The target is a DUF4372 domain-containing protein.

Target sequence: MRDLPYNYDDIEKIINFSSWSDREKIDEMLRIDCNLYAHLGKDSTKTDKENVKKKSRNIYKSIKSIDYSMGESFLQAMDK

Starting minibinder: SILRPVRRLARVVEKAGPEMLEGFPEGEEAYAVLTEAVENPENAPSDEELAEYYATLQPAIIDALDALQEAENN

Computed backbone of the complex, before any changes:
Amino acid sequence: MRDLPYNYDDIEKIINFSSWSDREKIDEMLRIDCNLYAHLGKDSTKTDKENVKKKSRNIYKSIKSIDYSMGESFLQAMDK
Amino acid sequence: SILRPVRRLARVVEKAGPEMLEGFPEGEEAYAVLTEAVENPENAPSDEELAEYYATLQPAIIDALDALQEAENN
Repeated sequence: MRDLPYNYDDIEKIINFSSWSDREKIDEMLRIDCNLYAHLGKDSTKTDKENVKKKSRNIYKSIKSIDYSMGESFLQAMDK
Repeated sequence: SILRPVRRLARVVEKAGPEMLEGFPEGEEAYAVLTEAVENPENAPSDEELAEYYATLQPAIIDALDALQEAENN
């Protein structure tokens, strides 16, 4: 498991890692977020793009549960 | 500081080709601000400001991909 990258399904597990600092958790959640966008291309469907936006929003909500100010900054910018 | 995630997103855009953001001025500005922050971390904006630009750039990527797909469907 440690040889495989974490993915979106791991967000709740990451939040609960007792051995990680808040910064480490946020860094990994943002890496997962960035990777969602990196897999999009000009061949992606409208559904693929909407799912990425939905997952990205959920990641920012998860960040807010750890660091309210930072998570709220992401959410407010996304919803502008 | 969130400069590591900022750098990762900037590299996604660089790999995809930042010219795709032409015509999306908010995305162009966000990319420029985030790139400058990575290059000059001592002068980087606050984490809250970086988050705002980070979250602005991501939908601009989707909008740019939508535009490329529209051009190919002509």

Every structure and outcome below reflects a computed prediction of the interface, and none is a laboratory measurement.

Round 1 makes the edit R4F in helix 1 of the binder, where R4 forms a salt bridge with target D27. It would seem that R4F leaves predicted affinity lower than that of the starting design, which remains the current lead. F4 finds no lasting partner, so the edit probably gives up a useful charge pair for nothing in return.

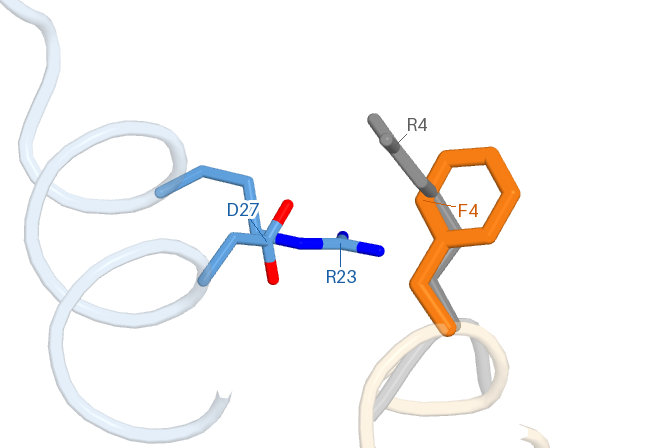
R4F near target R23 and D27, with the old side chain in gray, the new one in orange and target residues in blue. Each close-up shows one of several predicted models, with close polar atoms joined by dashes; some don't hold up in repeat predictions, and the text doesn't count them.

Round 2 combines A16L in helix 1 with Y54F in helix 3. A16 has no stable contact, while Y54 lies against target L30 and F74 and hydrogen bonds to D33 and the L30 backbone. The binder with both edits is predicted to outbind the current lead and replaces it. F54 rests on target L30, C34 and F74, and L16 grazes L40 and G41. Binder V12 gains target Y37, while binder L9 loses its packing against C34. Phenylalanine may suit this largely nonpolar patch better, although neither edit is tested alone.

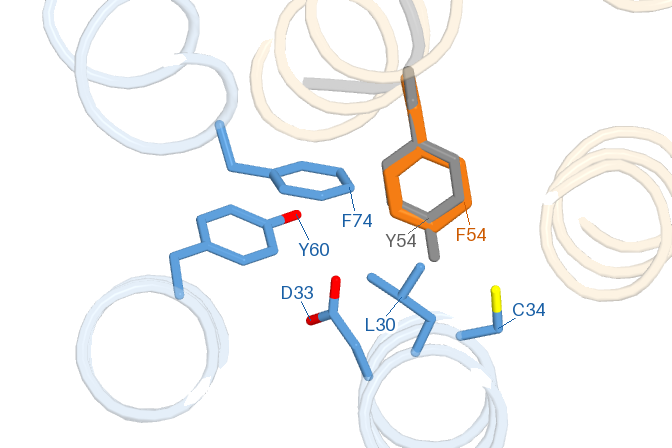
Y54F among target L30, D33, C34, Y60 and F74.

Round 3 pairs T56W with Q69Y, both in helix 3. T56 brushes target A77, while Q69 leans on target K42 and hydrogen bonds to K49 and the backbones of K42 and S44. Upon these edits, the complex is predicted to form less readily, and both are dropped. W56 meets target A77 and K80, but Y69 keeps only slight contact with K42. Binder E26 gains a salt bridge to target K80, and binder I62 loses L40. Either the bulk of tryptophan or the lost hydrogen bonds could be responsible.

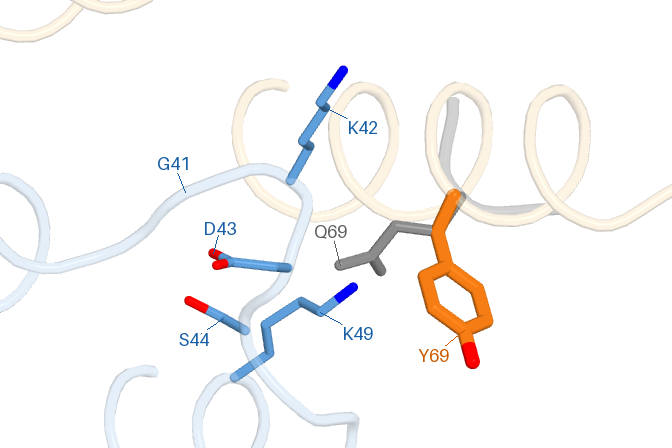
Q69Y beside target G41, K42, D43, S44 and K49.

Round 4 introduces P18V in a loop and E49K in helix 3, replacing two residues that make no consistent contact with the target. The predicted affinity of this variant, set against the current lead, comes out ahead, and both edits are carried forward. Neither new side chain engages the target. Binder P5 gains contact with target D27 and binder I62 loses L40, but these shifts do not readily explain the improvement.

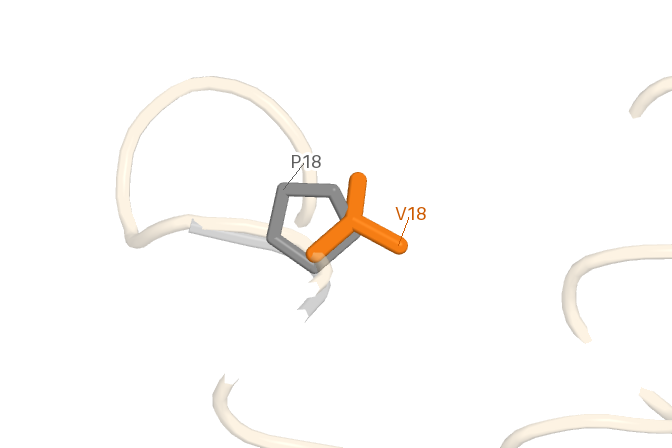
P18V, with no target residue close enough to be drawn.

Round 5 tests Q69Y alone, again replacing the glutamine that hydrogen bonds to target K49 and the K42 and S44 backbones. It would seem that Q69Y leaves modelled affinity about where it was, and the edit is not kept. Y69 only skims target K42 and K49. The hydrogen bonds therefore look dispensable, which points to T56W or the combination as the trouble in round 3, although the lead has since changed.

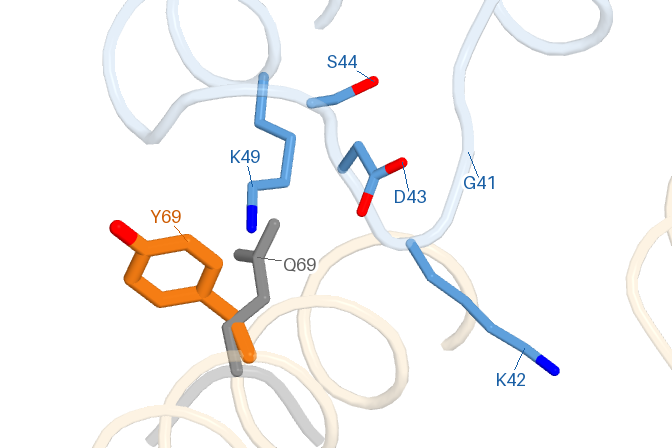
Q69Y with the target loop from G41 to S44 and nearby K49.

Round 6 makes the edit P59V in helix 3, where the proline has no regular partner on the target. The binder with P59V is predicted to outbind the current lead by a wide margin and becomes the new lead. V59 settles against target M78, and binder E48 now lies against target S69 and near the like-charged D67. The gain plausibly comes from the added hydrophobic contact, from restoring a backbone hydrogen bond that proline denies the helix, or from both.

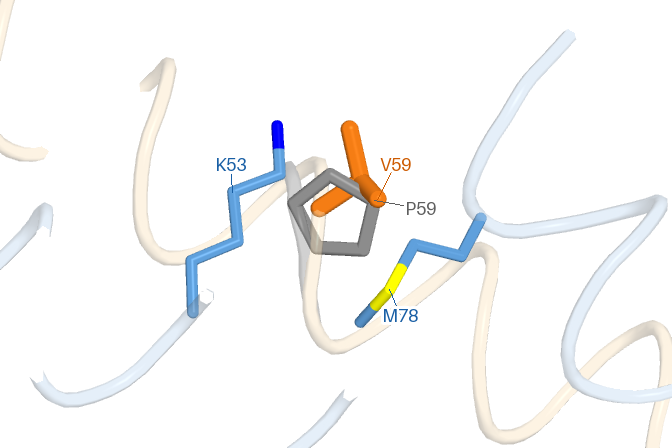
P59V near target K53 and M78.

Round 7 combines L9W in helix 1 with D66Y in helix 3. L9 lightly contacts target C34, and D66 forms a salt bridge with target K49. Upon these edits, the complex is expected to form far less readily, and both are discarded. The binder can no longer be placed reliably on the target, so no new contacts can be described. Crowding by tryptophan and loss of the charge pair are both possible causes.

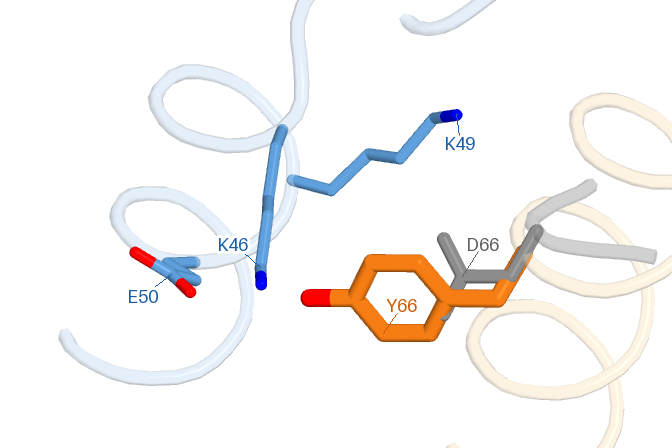
D66Y with target K46, K49 and E50.

Round 8 introduces I62D in helix 3, where isoleucine sits against target Y37 and K49. The computed affinity of the I62D variant comes out far behind that of the current lead, so I62 stays. D62 makes only glancing contact with target Y37, L40 and K53. A short, charged side chain probably cannot replace the nonpolar packing against the tyrosine ring and the lysine's carbon chain, even with positive charges nearby.

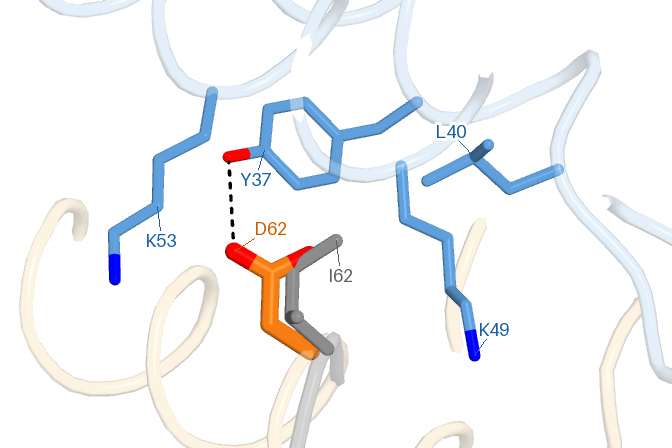
I62D among target Y37, L40, K49 and K53.

Round 9 makes the edit P5I early in helix 1, where proline rests on target D27 and L30. It would seem that P5I leaves predicted affinity lower, and P5 is retained. I5 contacts target L30 and R31. Binder E52 and D66 gain packing against target S73 and K49, respectively, but binder F54 loses L30. Proline is often comfortable near the start of a helix, and its larger replacement may disturb the fit around L30.

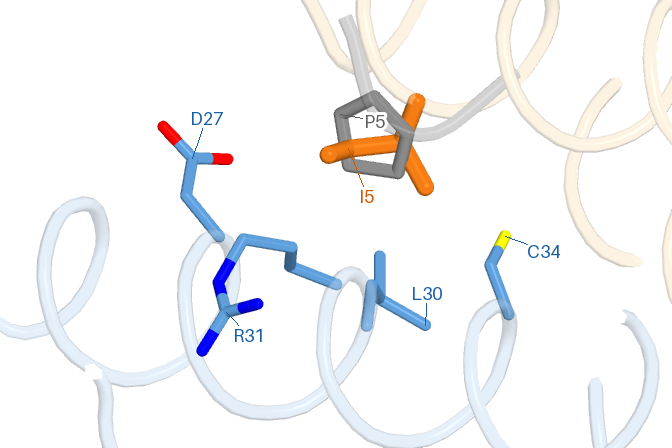
P5I near target D27, L30, R31 and C34.

Round 10 pairs R8E with V12W in helix 1. R8 lies along target R31 and C34, and V12 against target Y37 and A38. The binder with these edits is predicted to underperform the current lead and is set aside. E8 keeps only C34, while W12 holds both of its partners and adds a hydrogen bond to the Y37 backbone. Binder R4 loses its salt bridge to target D27, and binder L65 trades target L40 for K42. The large ring may displace the binder, but its effect cannot be separated from the charge reversal.

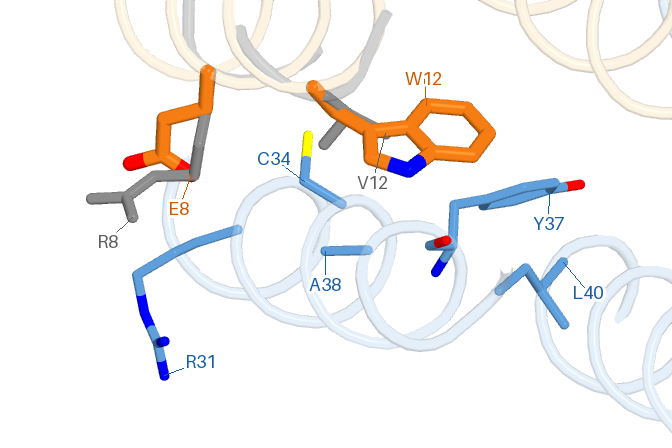
V12W and R8E facing target R31, C34, Y37, A38 and L40.

Round 11 introduces L65I and E72Y in helix 3. L65 covers target L40 and G41, and E72 just reaches target K42. Upon these edits, the modelled complex forms about as readily, and the lead is unchanged. I65 keeps the same partners, Y72 has no persistent contact, and binder I62 picks up target L40. The similar hydrophobic side chain appears sufficient at 65, and position 72 probably has little to lose.

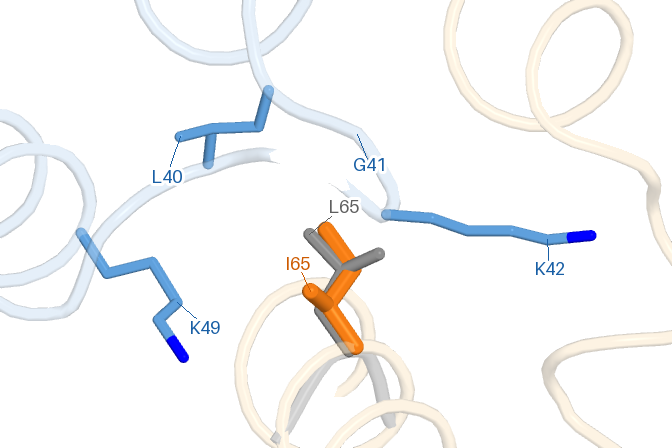
L65I beside target L40, G41, K42 and K49.

Round 12 combines T56E with Q58M in helix 3. T56 grazes target A77 and K80, while Q58 hydrogen bonds to target D33, S56 and Y60 and lies against Y37. The predicted affinity of this variant, set against the current lead, comes out about even, and neither edit is adopted. E56 keeps the same marginal contacts, and M58 fits against target D33, C34 and Y37. Methionine's packing may offset the lost hydrogen bonds, or those bonds may add little.

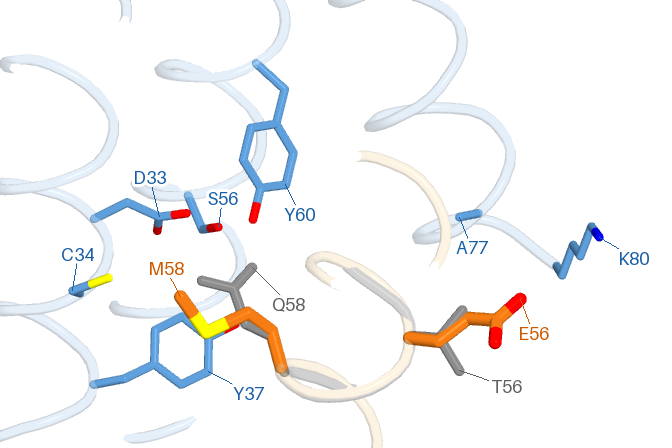
Q58M and T56E with target D33, C34, Y37, S56, Y60, A77 and K80.

Round 13 tests Q58G, removing the side chain that bonds to target D33, S56 and Y60. It would seem that Q58G leaves expected affinity roughly where it was, and Q58 stays. G58 has only faint contact with target Y37, while binder L9, E52 and F54 gain target Y37, S73 and Y60, respectively. The glutamine's polar network appears to offer little net benefit, perhaps because other residues compensate when it is gone.

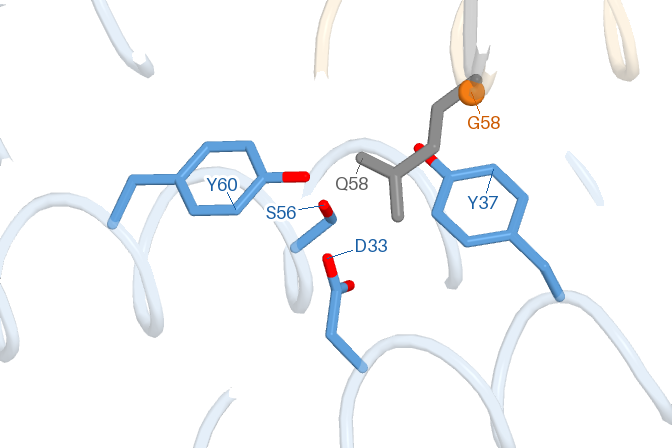
Q58G near target D33, Y37, S56 and Y60.

Round 14 reverses a charge in helix 3 with E48K. E48 touches and hydrogen bonds to target S69 and sits close to the acidic D67. The binder with E48K approximately matches the current lead in predicted affinity and is not taken forward. K48 merely brushes target S73. Relief of repulsion may balance the lost hydrogen bond, or the position may simply matter little.

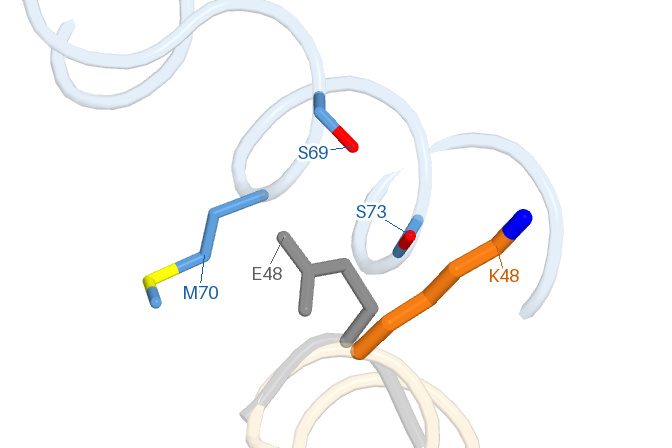
E48K beside target S69, M70 and S73.

Round 15 pairs E52Q with Q69E in helix 3. E52 skims target S73 and A77, and Q69 hydrogen bonds to target K49 and the K42 and S44 backbones. Upon these edits, the complex is predicted to form about as readily, so the lead stands. Q52 rests against target S73, and E69 forms a salt bridge with target K49. That charge pair may do no more than replace the earlier polar contacts.

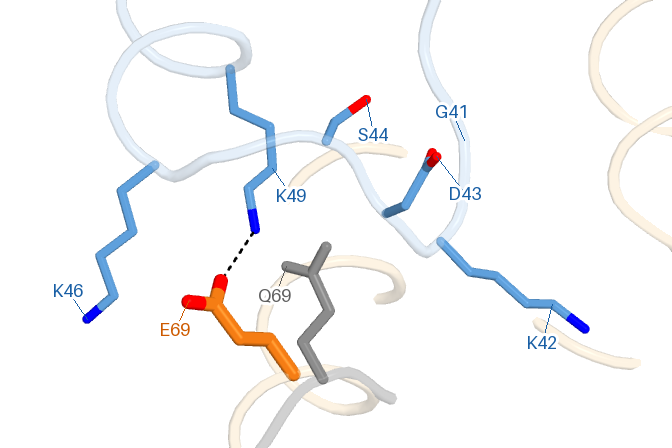
Q69E with target K42, D43, S44, K46 and K49.

Round 16 combines E48S with Q58Y, changing the residues that hydrogen bond to target S69 and to target D33, S56 and Y60, respectively. The modelled affinity of this variant comes out far behind that of the current lead, and both edits are rejected. S48 lightly contacts target S69, M70 and S73. Y58 presses against target Y37, K53, S56 and M78 and bonds to the K53 backbone, while binder L9 and D66 gain packing against target Y37 and K49. Since both positions tolerate other replacements, the bulky ring at 58 is the likelier cause despite its added contacts, though it is not tested alone.

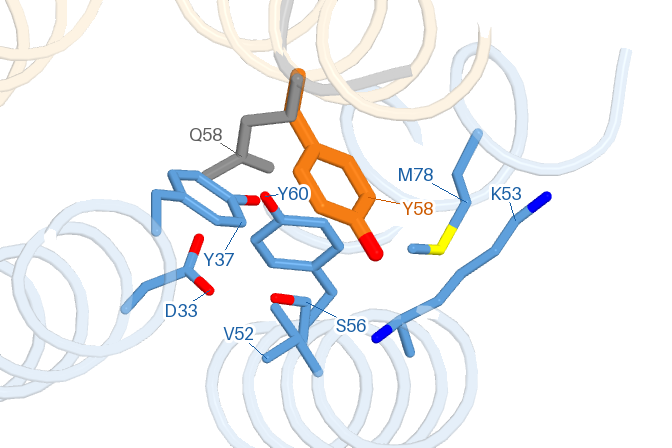
Q58Y among target D33, Y37, K53, S56, Y60 and M78.

Round 17 makes the edit L65Y, where leucine lies over target loop residues L40 and G41. It would seem that L65Y leaves computed affinity about where it was, and L65 is kept. Y65 retains both partners and reaches target K42. Binder L9 gains target C34, while binder V12 loses Y37 and binder R4 loses its salt bridge to D27. The loop seems to have room for a larger side chain without rewarding it.

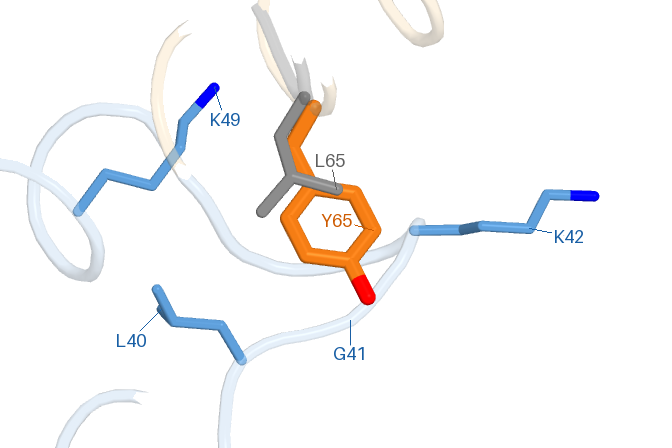
L65Y near target L40, G41, K42 and K49.

Round 18 tests Q69S, shortening the side chain that links to target K42, S44 and K49. The binder with Q69S is predicted to roughly match the current lead, which stays in place. S69 keeps only the hydrogen bond to K49. Binder D66 gains packing against that lysine, and binder R4 loses its salt bridge to target D27. Bonds to the target's loop backbone again appear optional.

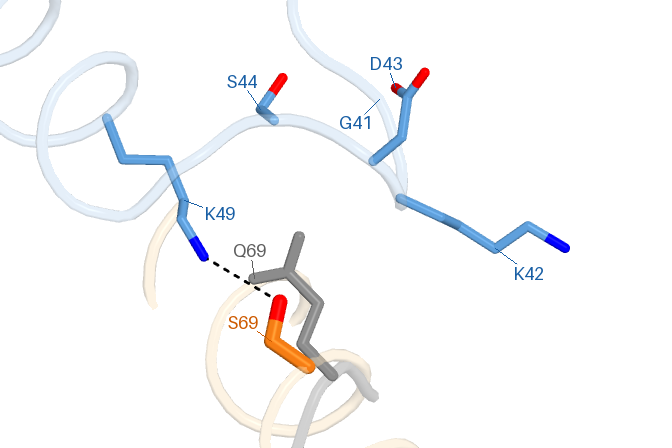
Q69S beside target G41, K42, D43, S44 and K49.

The best design overall is the lead from round 6, carrying A16L, P18V, E49K, Y54F and P59V. It is predicted to bind far better than the starting design, and its interface is modelled with confidence.

Final sequence: SILRPVRRLARVVEKLGVEMLEGFPEGEEAYAVLTEAVENPENAPSDEKLAEYFATLQVAIIDALDALQEAENN

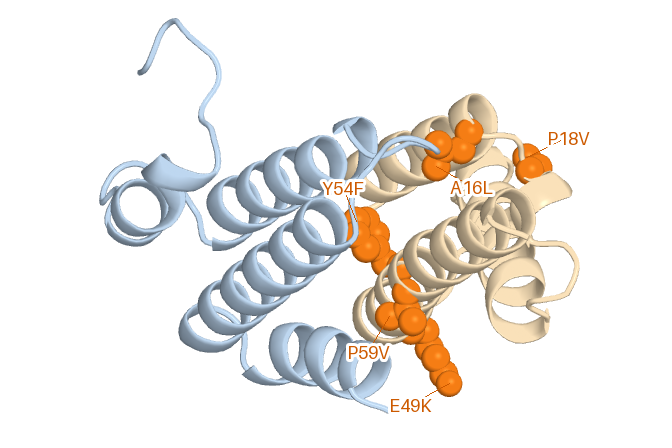
The whole final complex, with the target in pale blue, the binder in pale orange and side chains that differ from the start as orange spheres.

The predictions favor a binder that presents nonpolar side chains along helix 3: F54 against target L30, C34 and F74, V59 against M78, and I62 against Y37 and K49. Single edits support valine over proline at 59 and isoleucine over aspartate at 62, whereas F54 arrives only alongside L16. Binder A51 and A55 also meet target F74 but are untested. On helix 1, the predictions favor arginine at 4, opposite target D27, and proline at 5, with R8 and V12 preferred as a pair. The benefit of V18 with K49 on the binder remains unexplained by direct contacts.

Binder positions 48, 65 and 69 accept varied side chains, and 58 can do without its hydrogen bonds. The predictions argue against a negative charge at 62, phenylalanine at 4 and isoleucine at 5. They also suggest caution with tryptophan at 9, 12 or 56 and tyrosine at 58 or 66, although each of these loses ground only as part of a pair.